# Editing a minibinder against a DUF4142 domain-containing protein from Hymenobacteraceae

Target sequence: MKKNMLRTARAGKALLLACLVWAVTSCATTDMGGSTGGSGTGTGATSTAQADQAFIETAAGGQQLRLRLSEVAVQKTANLEAREFAKAVVTNHTKSVAELKGIAQQLRVTYPMALPSGRQAVYDRVTQLTGSDFDRAFAREMELAYQQDIALYQNSATAAGNLALRGFIIKTTPVLQGQLRLATQLKNILP

Starting binder sequence: QEESEEETSKIINMMMEIFFQMMKKMEKEGKKGDDGDEKRRKLRRRIFRMMLLLMALLQDNADDQ

Co-folded model of the target and the binder:
Amino acid sequence: MKKNMLRTARAGKALLLACLVWAVTSCATTDMGGSTGGSGTGTGATSTAQADQAFIETAAGGQQLRLRLSEVAVQKTANLEAREFAKAVVTNHTKSVAELKGIAQQLRVTYPMALPSGRQAVYDRVTQLTGSDFDRAFAREMELAYQQDIALYQNSATAAGNLALRGFIIKTTPVLQGQLRLATQLKNILP
Amino acid sequence: QEESEEETSKIINMMMEIFFQMMKKMEKEGKKGDDGDEKRRKLRRRIFRMMLLLMALLQDNADDQ
């Protein structure tokens, strides 16, 4: 009889420890934020809202770069593995873009469709190439773009204030990590 | 239900990591010798396609969350 309670208590203890760590952190930020009389007293709520907006703007650039490069690769590459990777990216990113746009809409934050100038420069440089030069640049720039976004997602997971956005970050991070592994290995098998 | 999907994601990621390490070992061995290069290239392509399938499963599982 007591052994069954100990097994249940062991599982509950692990959950309680995780909750205690989060609860202690959360209790420090009960400020309602947005008090019109106290400019600066809403720093926690303001910085959370700014973090959510900054994440969406930066993540949109990464999503759009990888999506648009992959859309070009689907049409342009003669390499079967590169084409299949690019197709998988298009399928995933079409869904993840729509999801992040929906979250942005609920937060009343714009999802920027335009590439930032640095990412536009990468797109222009890669898409001017042809043949095996295109394939190698595509794989390399996809790898770099995934590395940048994984770092962004990992750094933003605890700072995200909106629950839907935090959930999106948490569930998408392992997908991006898997896609990075594929991008790295695509480099290795390209001639 | 949610716990089952999380465990499925962990299993898929573990399998992805195993194949990734296999690919790295094959890359290292290929640099040491040239014998069987075509056979090694075909095997690498096959493993890459299996990683693509695992990635599709991981994406589908994440979408169910």

Every structure here, and every gain, loss or tie in binding, comes from computation rather than measurement.

## The end of helix 2 and target V175

Problem: The first candidate changes the binder from L to I at position 58 and A to S at position 62. L58 rests against target V175, while A62 grazes target K171 and V175. How does the pair compare with the starting design?

Solution: Predicted binding is weaker, so the start remains the best design so far. The binder shifts, I58 only brushes V175, and S62 stays marginal. Binder D63 also comes near target E99, another negative charge. Looser packing and repulsion may both contribute, but neither edit can be blamed alone.

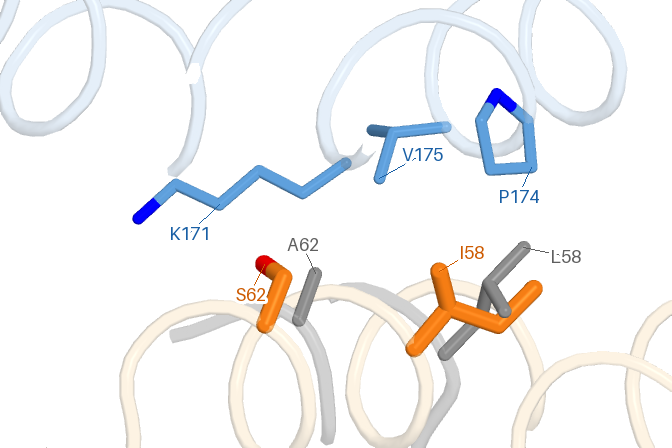
Binder edits L58I and A62S beside target K171, P174 and V175, with old side chains gray, new ones orange and target residues blue. These views use one predicted model apiece and draw its polar contacts as dashes; the description keeps to bonds found in a majority of the models.

## Helix 1 along target R181

Problem: Binder F20 lies across target R181, T184 and Q185. What follows from F to M at position 20?

Solution: Computed binding holds about level, and the edit is set aside. M20 reaches only R181. As the pose shifts, binder E27 loses its hydrogen bond to target N188, and binder L52 leaves target F85. The contacts do not explain why these losses cost so little.

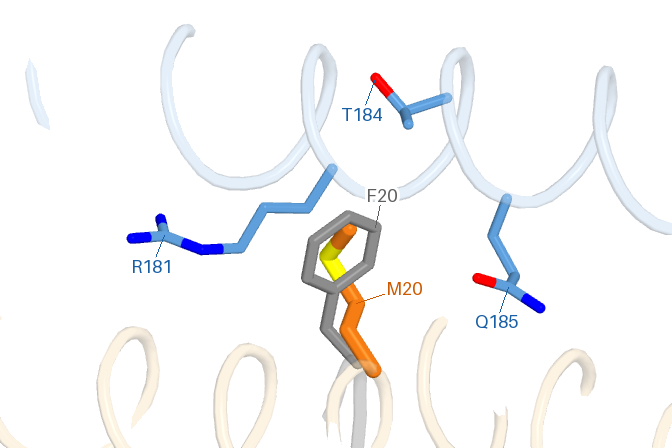
Binder edit F20M with target R181, T184 and Q185.

Problem: The next edits are E to L at position 5 and E to N at position 17. Binder E5 has no steady target contact, whereas E17 forms a salt bridge with target R181. What does removing both charges do?

Solution: The candidate outperforms the start in silico and becomes the best design so far. L5 makes no steady contact, N17 just grazes R181, and binder L52 slips off target F85 in a shifted pose. The salt bridge is evidently dispensable, although the contacts do not account for the gain.

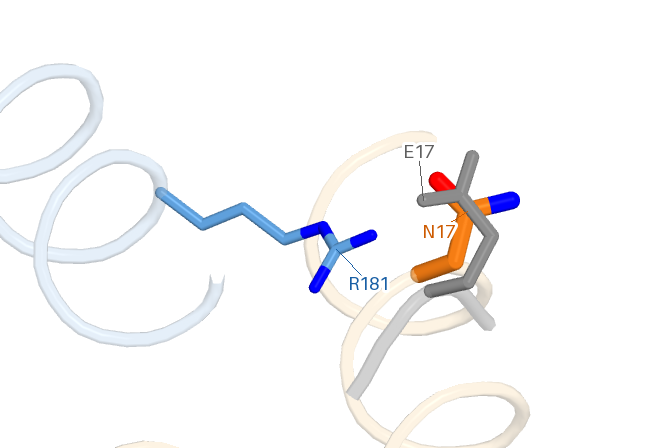
Binder edit E17N next to target R181.

## The two helices and the surface around target L182

Problem: Binder E27 leans on target N188, and binder L58 on target P174 and V175. How do E to L at position 27 and L to Y at position 58 fare?

Solution: Computed binding goes down, and both are dropped. L27 leaves N188 and merely brushes target Q185, while Y58 keeps its predecessor's partners. New contacts, binder I11 with target L20 and binder F48 with target F85, do not compensate. Polar N188 may prefer a polar neighbor, or position 58 may suit leucine's shape; the pairing leaves this open.

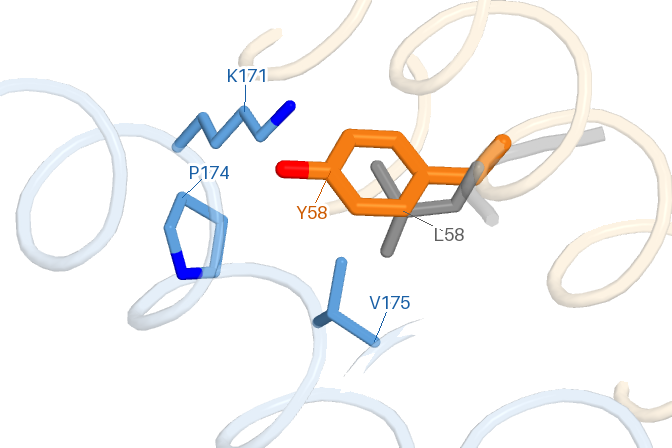
Binder edit L58Y near target K171, P174 and V175.

Problem: Binder N13 hydrogen-bonds to target R181, and binder L52 sits against target E84 and L182. What comes of N to D at position 13 with L to I at position 52?

Solution: This candidate underperforms in silico and is not kept. D13 forms a salt bridge with R181, I52 retains the same neighbors, and binder F48 picks up target F85. The contacts offer no clear cause. Isoleucine branches close to the backbone and may fit the helix less comfortably, but its effect is not isolated.

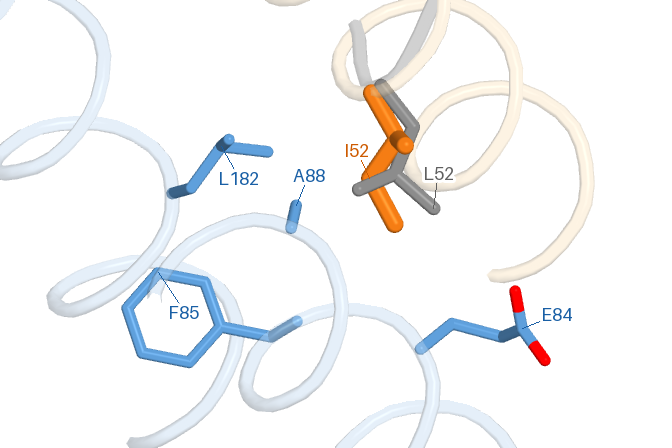
Binder edit L52I among target E84, F85, A88 and L182.

Problem: Three edits come together: M to Y at position 16, F to K at position 48 and Q to A at position 59. Binder M16 touches target G178 and L182, F48 nestles among target E81, L182, Q185, L186 and I189, and Q59 meets target N92. What is the effect?

Solution: Predicted binding is far weaker, and all three are discarded. The candidate cannot be placed reliably on the target, so its contacts are unknown. Putting charged lysine into the largely hydrophobic site of F48 is a plausible cause, though a bulkier position 16 and a shorter position 59 could also matter.

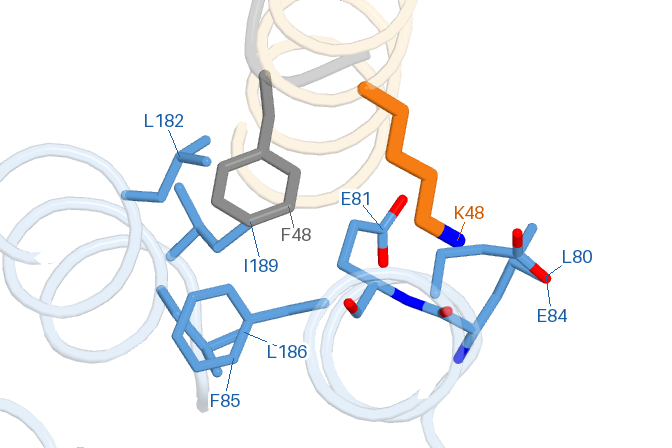
Binder edit F48K, laid onto the earlier design's pose, with target E81, L182, L186, I189 and their neighbors.

Problem: Binder L52 still rests on target E84 and L182. What happens with L to H at position 52 alone?

Solution: Computed binding goes down, so leucine stays. H52 touches both residues and target F85 as well. Its flat, polar ring probably suits the hydrophobic F85 and L182 less well. Given the isoleucine candidate too, both shape and hydrophobicity may matter here.

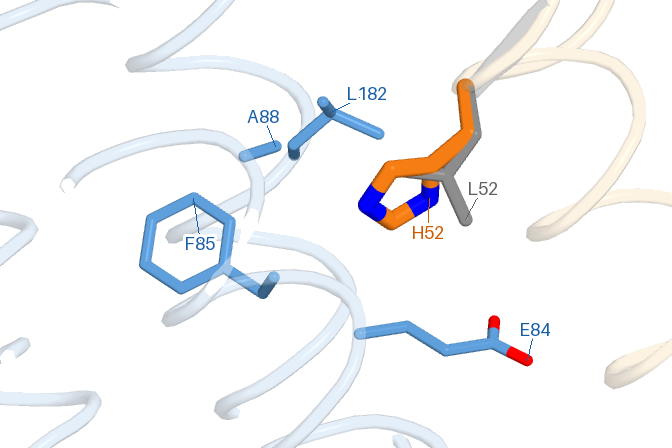
Binder edit L52H with target E84, F85, A88 and L182.

Problem: Binder M55 spreads over target V175, G178, Q179 and L182. How does the design respond to M to S at position 55?

Solution: Predicted binding is stronger, making this the best design so far. S55 only skims Q179 and L182. Elsewhere, binder Q59 gains a hydrogen bond to target N92 and binder A62 settles against target K171, while binder R44 leaves target I189. Methionine may have crowded the surface near G178, with the smaller serine letting the end of helix 2 seat better.

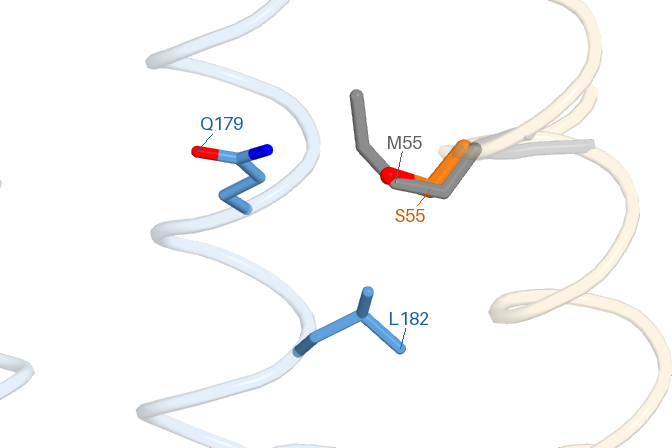
Binder edit M55S beside target Q179 and L182.

Problem: The next candidate has I to A at position 12, F to L at position 20 and N to P at position 61. Binder I12 contacts target L17, F20 covers target R181, T184 and Q185, and N61 grazes target K13. How does it compare?

Solution: It underperforms by a wide margin in silico, and nothing is carried forward. A12 and P61 make no steady contact, and L20 misses T184. In the shifted pose, binder M16, M51 and L58 lose target G178, R181 and P174, respectively, although binder L52 gains target F85 and binder D60 forms a salt bridge with target K95. Since methionine was tolerated at position 20, losing the ring is unlikely to be the whole explanation. Proline, which lacks the backbone hydrogen a helix needs, may distort the end of helix 2.

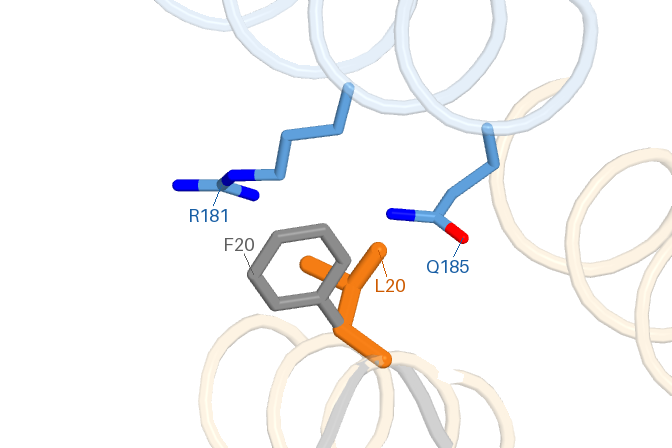
Binder edit F20L against target R181 and Q185.

## The edges of the interface

Problem: Binder R45 lies against target E81. What does R to Q at position 45 do?

Solution: Predicted binding is essentially unchanged, and the edit is not adopted. Q45 stays against E81 and hydrogen-bonds to it, suggesting that a neutral polar group suffices. The pose shifts, separating binder M15 from target L20 and binder A62 from target K171, and breaking a salt bridge between binder D64 and target K13.

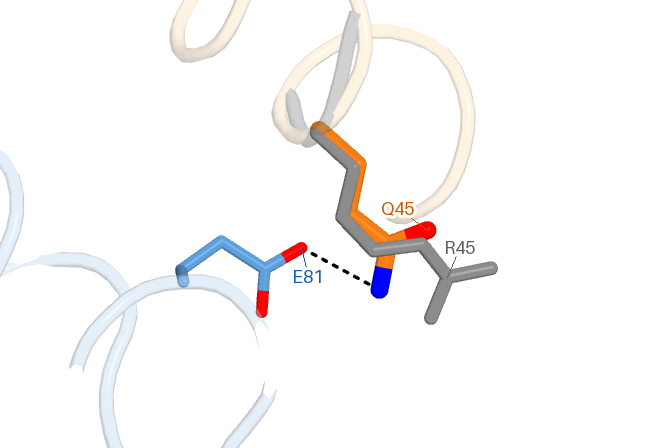
Binder edit R45Q next to target E81.

Problem: Binder K10 has no steady contact with the target. Does K to R at position 10 matter?

Solution: Computed binding stays about the same, and lysine remains. The pose moves, but R10 finds no steady partner either. Exchanging positive side chains away from the target probably changes little chemistry.

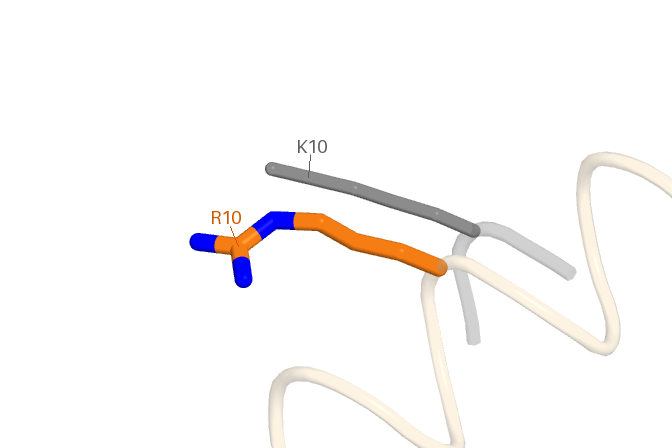
Binder edit K10R, with no target residue close enough to draw.

Problem: Now come K to S at position 24, R to Q at position 45 and Q to M at position 65. Binder K24 brushes target Q185, R45 contacts target E81, and Q65 rests on target K171. What do they do together?

Solution: Computed binding goes up, and all three enter the best design so far. S24 hydrogen-bonds to Q185, while Q45 and M65 keep the old partners. Binder F20 gains a hydrogen bond with Q185 involving the backbone, and binder R44 gains one to the backbone of target N188; binder A62 leaves K171. Because Q45 alone was neutral, the other edits are likelier contributors. Short serine may allow a closer approach to Q185, and methionine may suit the hydrocarbon stem of K171.

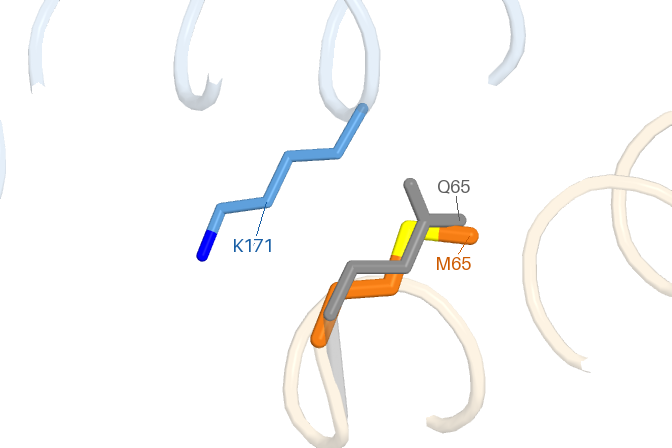
Binder edit Q65M beside target K171.

## Helix 1 and its margins

Problem: Binder K10 and M14 have no steady target contact, and binder I11 grazes target V21. What results from K to R at position 10, I to T at position 11 and M to A at position 14?

Solution: The candidate roughly ties in silico, so the best design so far stands. None of the new residues touches the target steadily, which suggests these positions contribute little. The hydrogen bonds from binder R44 to target N188 and binder Q59 to target N92 disappear without evident cost.

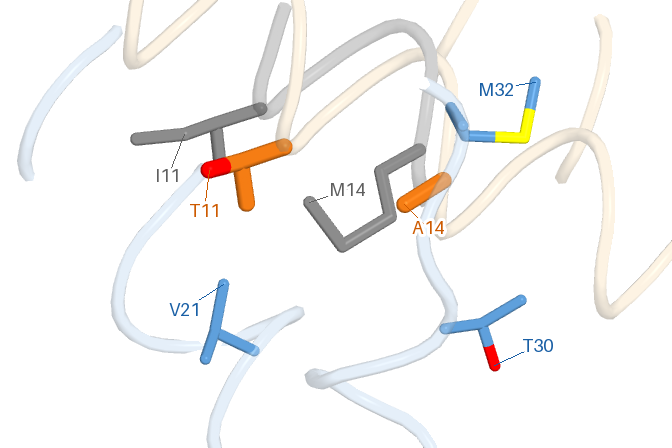
Binder edits I11T and M14A near target V21, T30 and M32.

Problem: Binder Q1 makes no steady contact, and N13 hydrogen-bonds to target Q177 and R181. Binder F20 covers target R181, T184 and Q185, with its backbone hydrogen bond to Q185. How do Q to S at position 1, N to Q at position 13 and F to Y at position 20 fare?

Solution: Predicted binding is stronger, and this becomes the best design so far. The pose shifts, S1 remains free, and Q13 trades the hydrogen bonds for contact with target P174. Y20 preserves the contacts of phenylalanine. Its hydroxyl may suit these polar surroundings, but no edit can be credited individually.

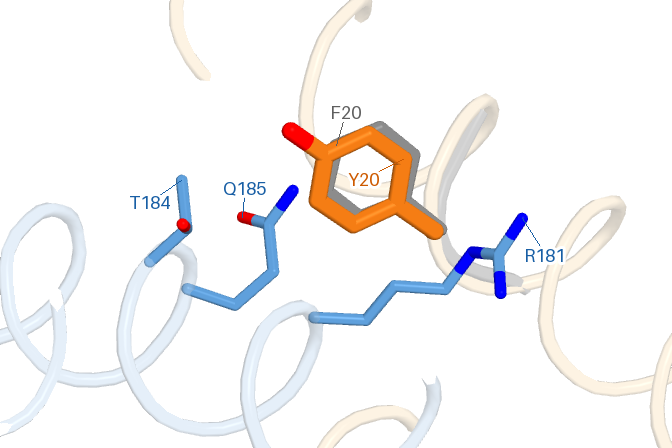
Binder edit Y20 in place of F20, with target R181, T184 and Q185.

## Helix 2 beside target K171

Problem: Binder A62 only skims target K171 and V175. What does A to V at position 62 bring?

Solution: Computed binding scarcely moves, and alanine is retained. V62 fits more fully against both residues. That added contact may be offset by valine's lower preference for helices.

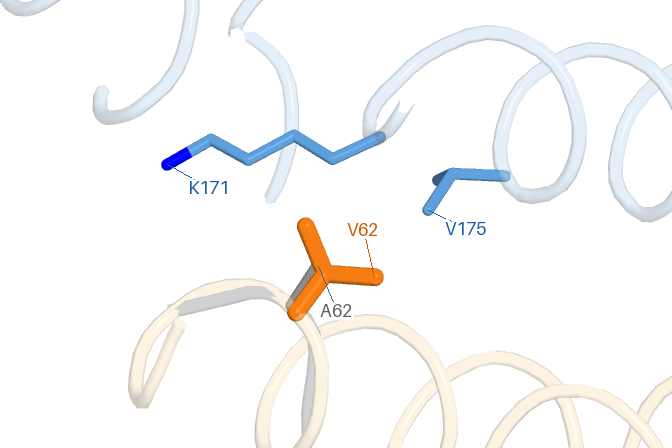
Binder edit A62V with target K171 and V175.

## What this target wants from a binder

The best design overall carries L5, N17, S55, S24, Q45, M65, S1, Q13 and Y20. Its predicted binding is far stronger than that of the start, and its interface is modelled with confidence.

Final binder sequence: SEESLEETSKIIQMMMNIFYQMMSKMEKEGKKGDDGDEKRRKLRQRIFRMMLLLSALLQDNADDM

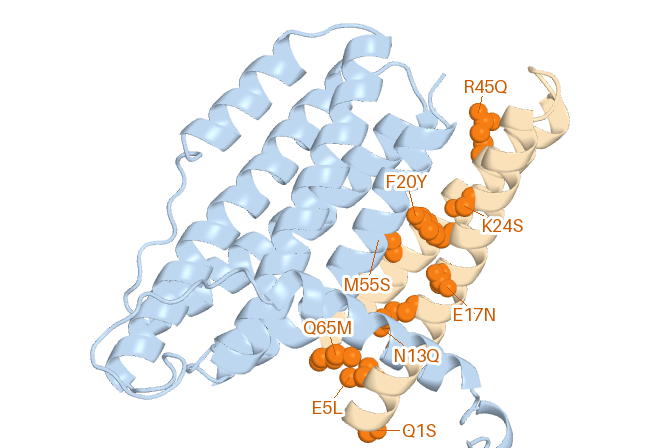
The final complex, with the target pale blue, the binder pale orange and side chains that differ from the start as orange spheres.

The predictions favor a hydrophobic center on helix 2: binder F48 against target L182, L186 and I189, binder L52 against target F85 and L182, and binder M51 alongside. Binder L58 covers target V175, although its replacements were never tried alone. Position 55 does better with small serine than with methionine, the only gain traced to a single edit.

On helix 1, the favored design places binder Y20 across target R181, T184 and Q185, though methionine is tolerated there. Binder M16 lies over target G178, and binder M23 and S24 meet Q185. Neutral polar residues serve at binder positions 13, 17 and 45, with no apparent need for salt bridges to target R181 or E81. At the edges, binder E27, Q59, D63 and M65 meet target N188, N92, K95 and K171, respectively.

The predictions argue against histidine at binder position 52. Less certainly, since these came with other edits, they discourage a charge at 48, isoleucine at 52, isoleucine or tyrosine at 58 and proline at 61. Extra contacts alone do not guarantee stronger predicted binding.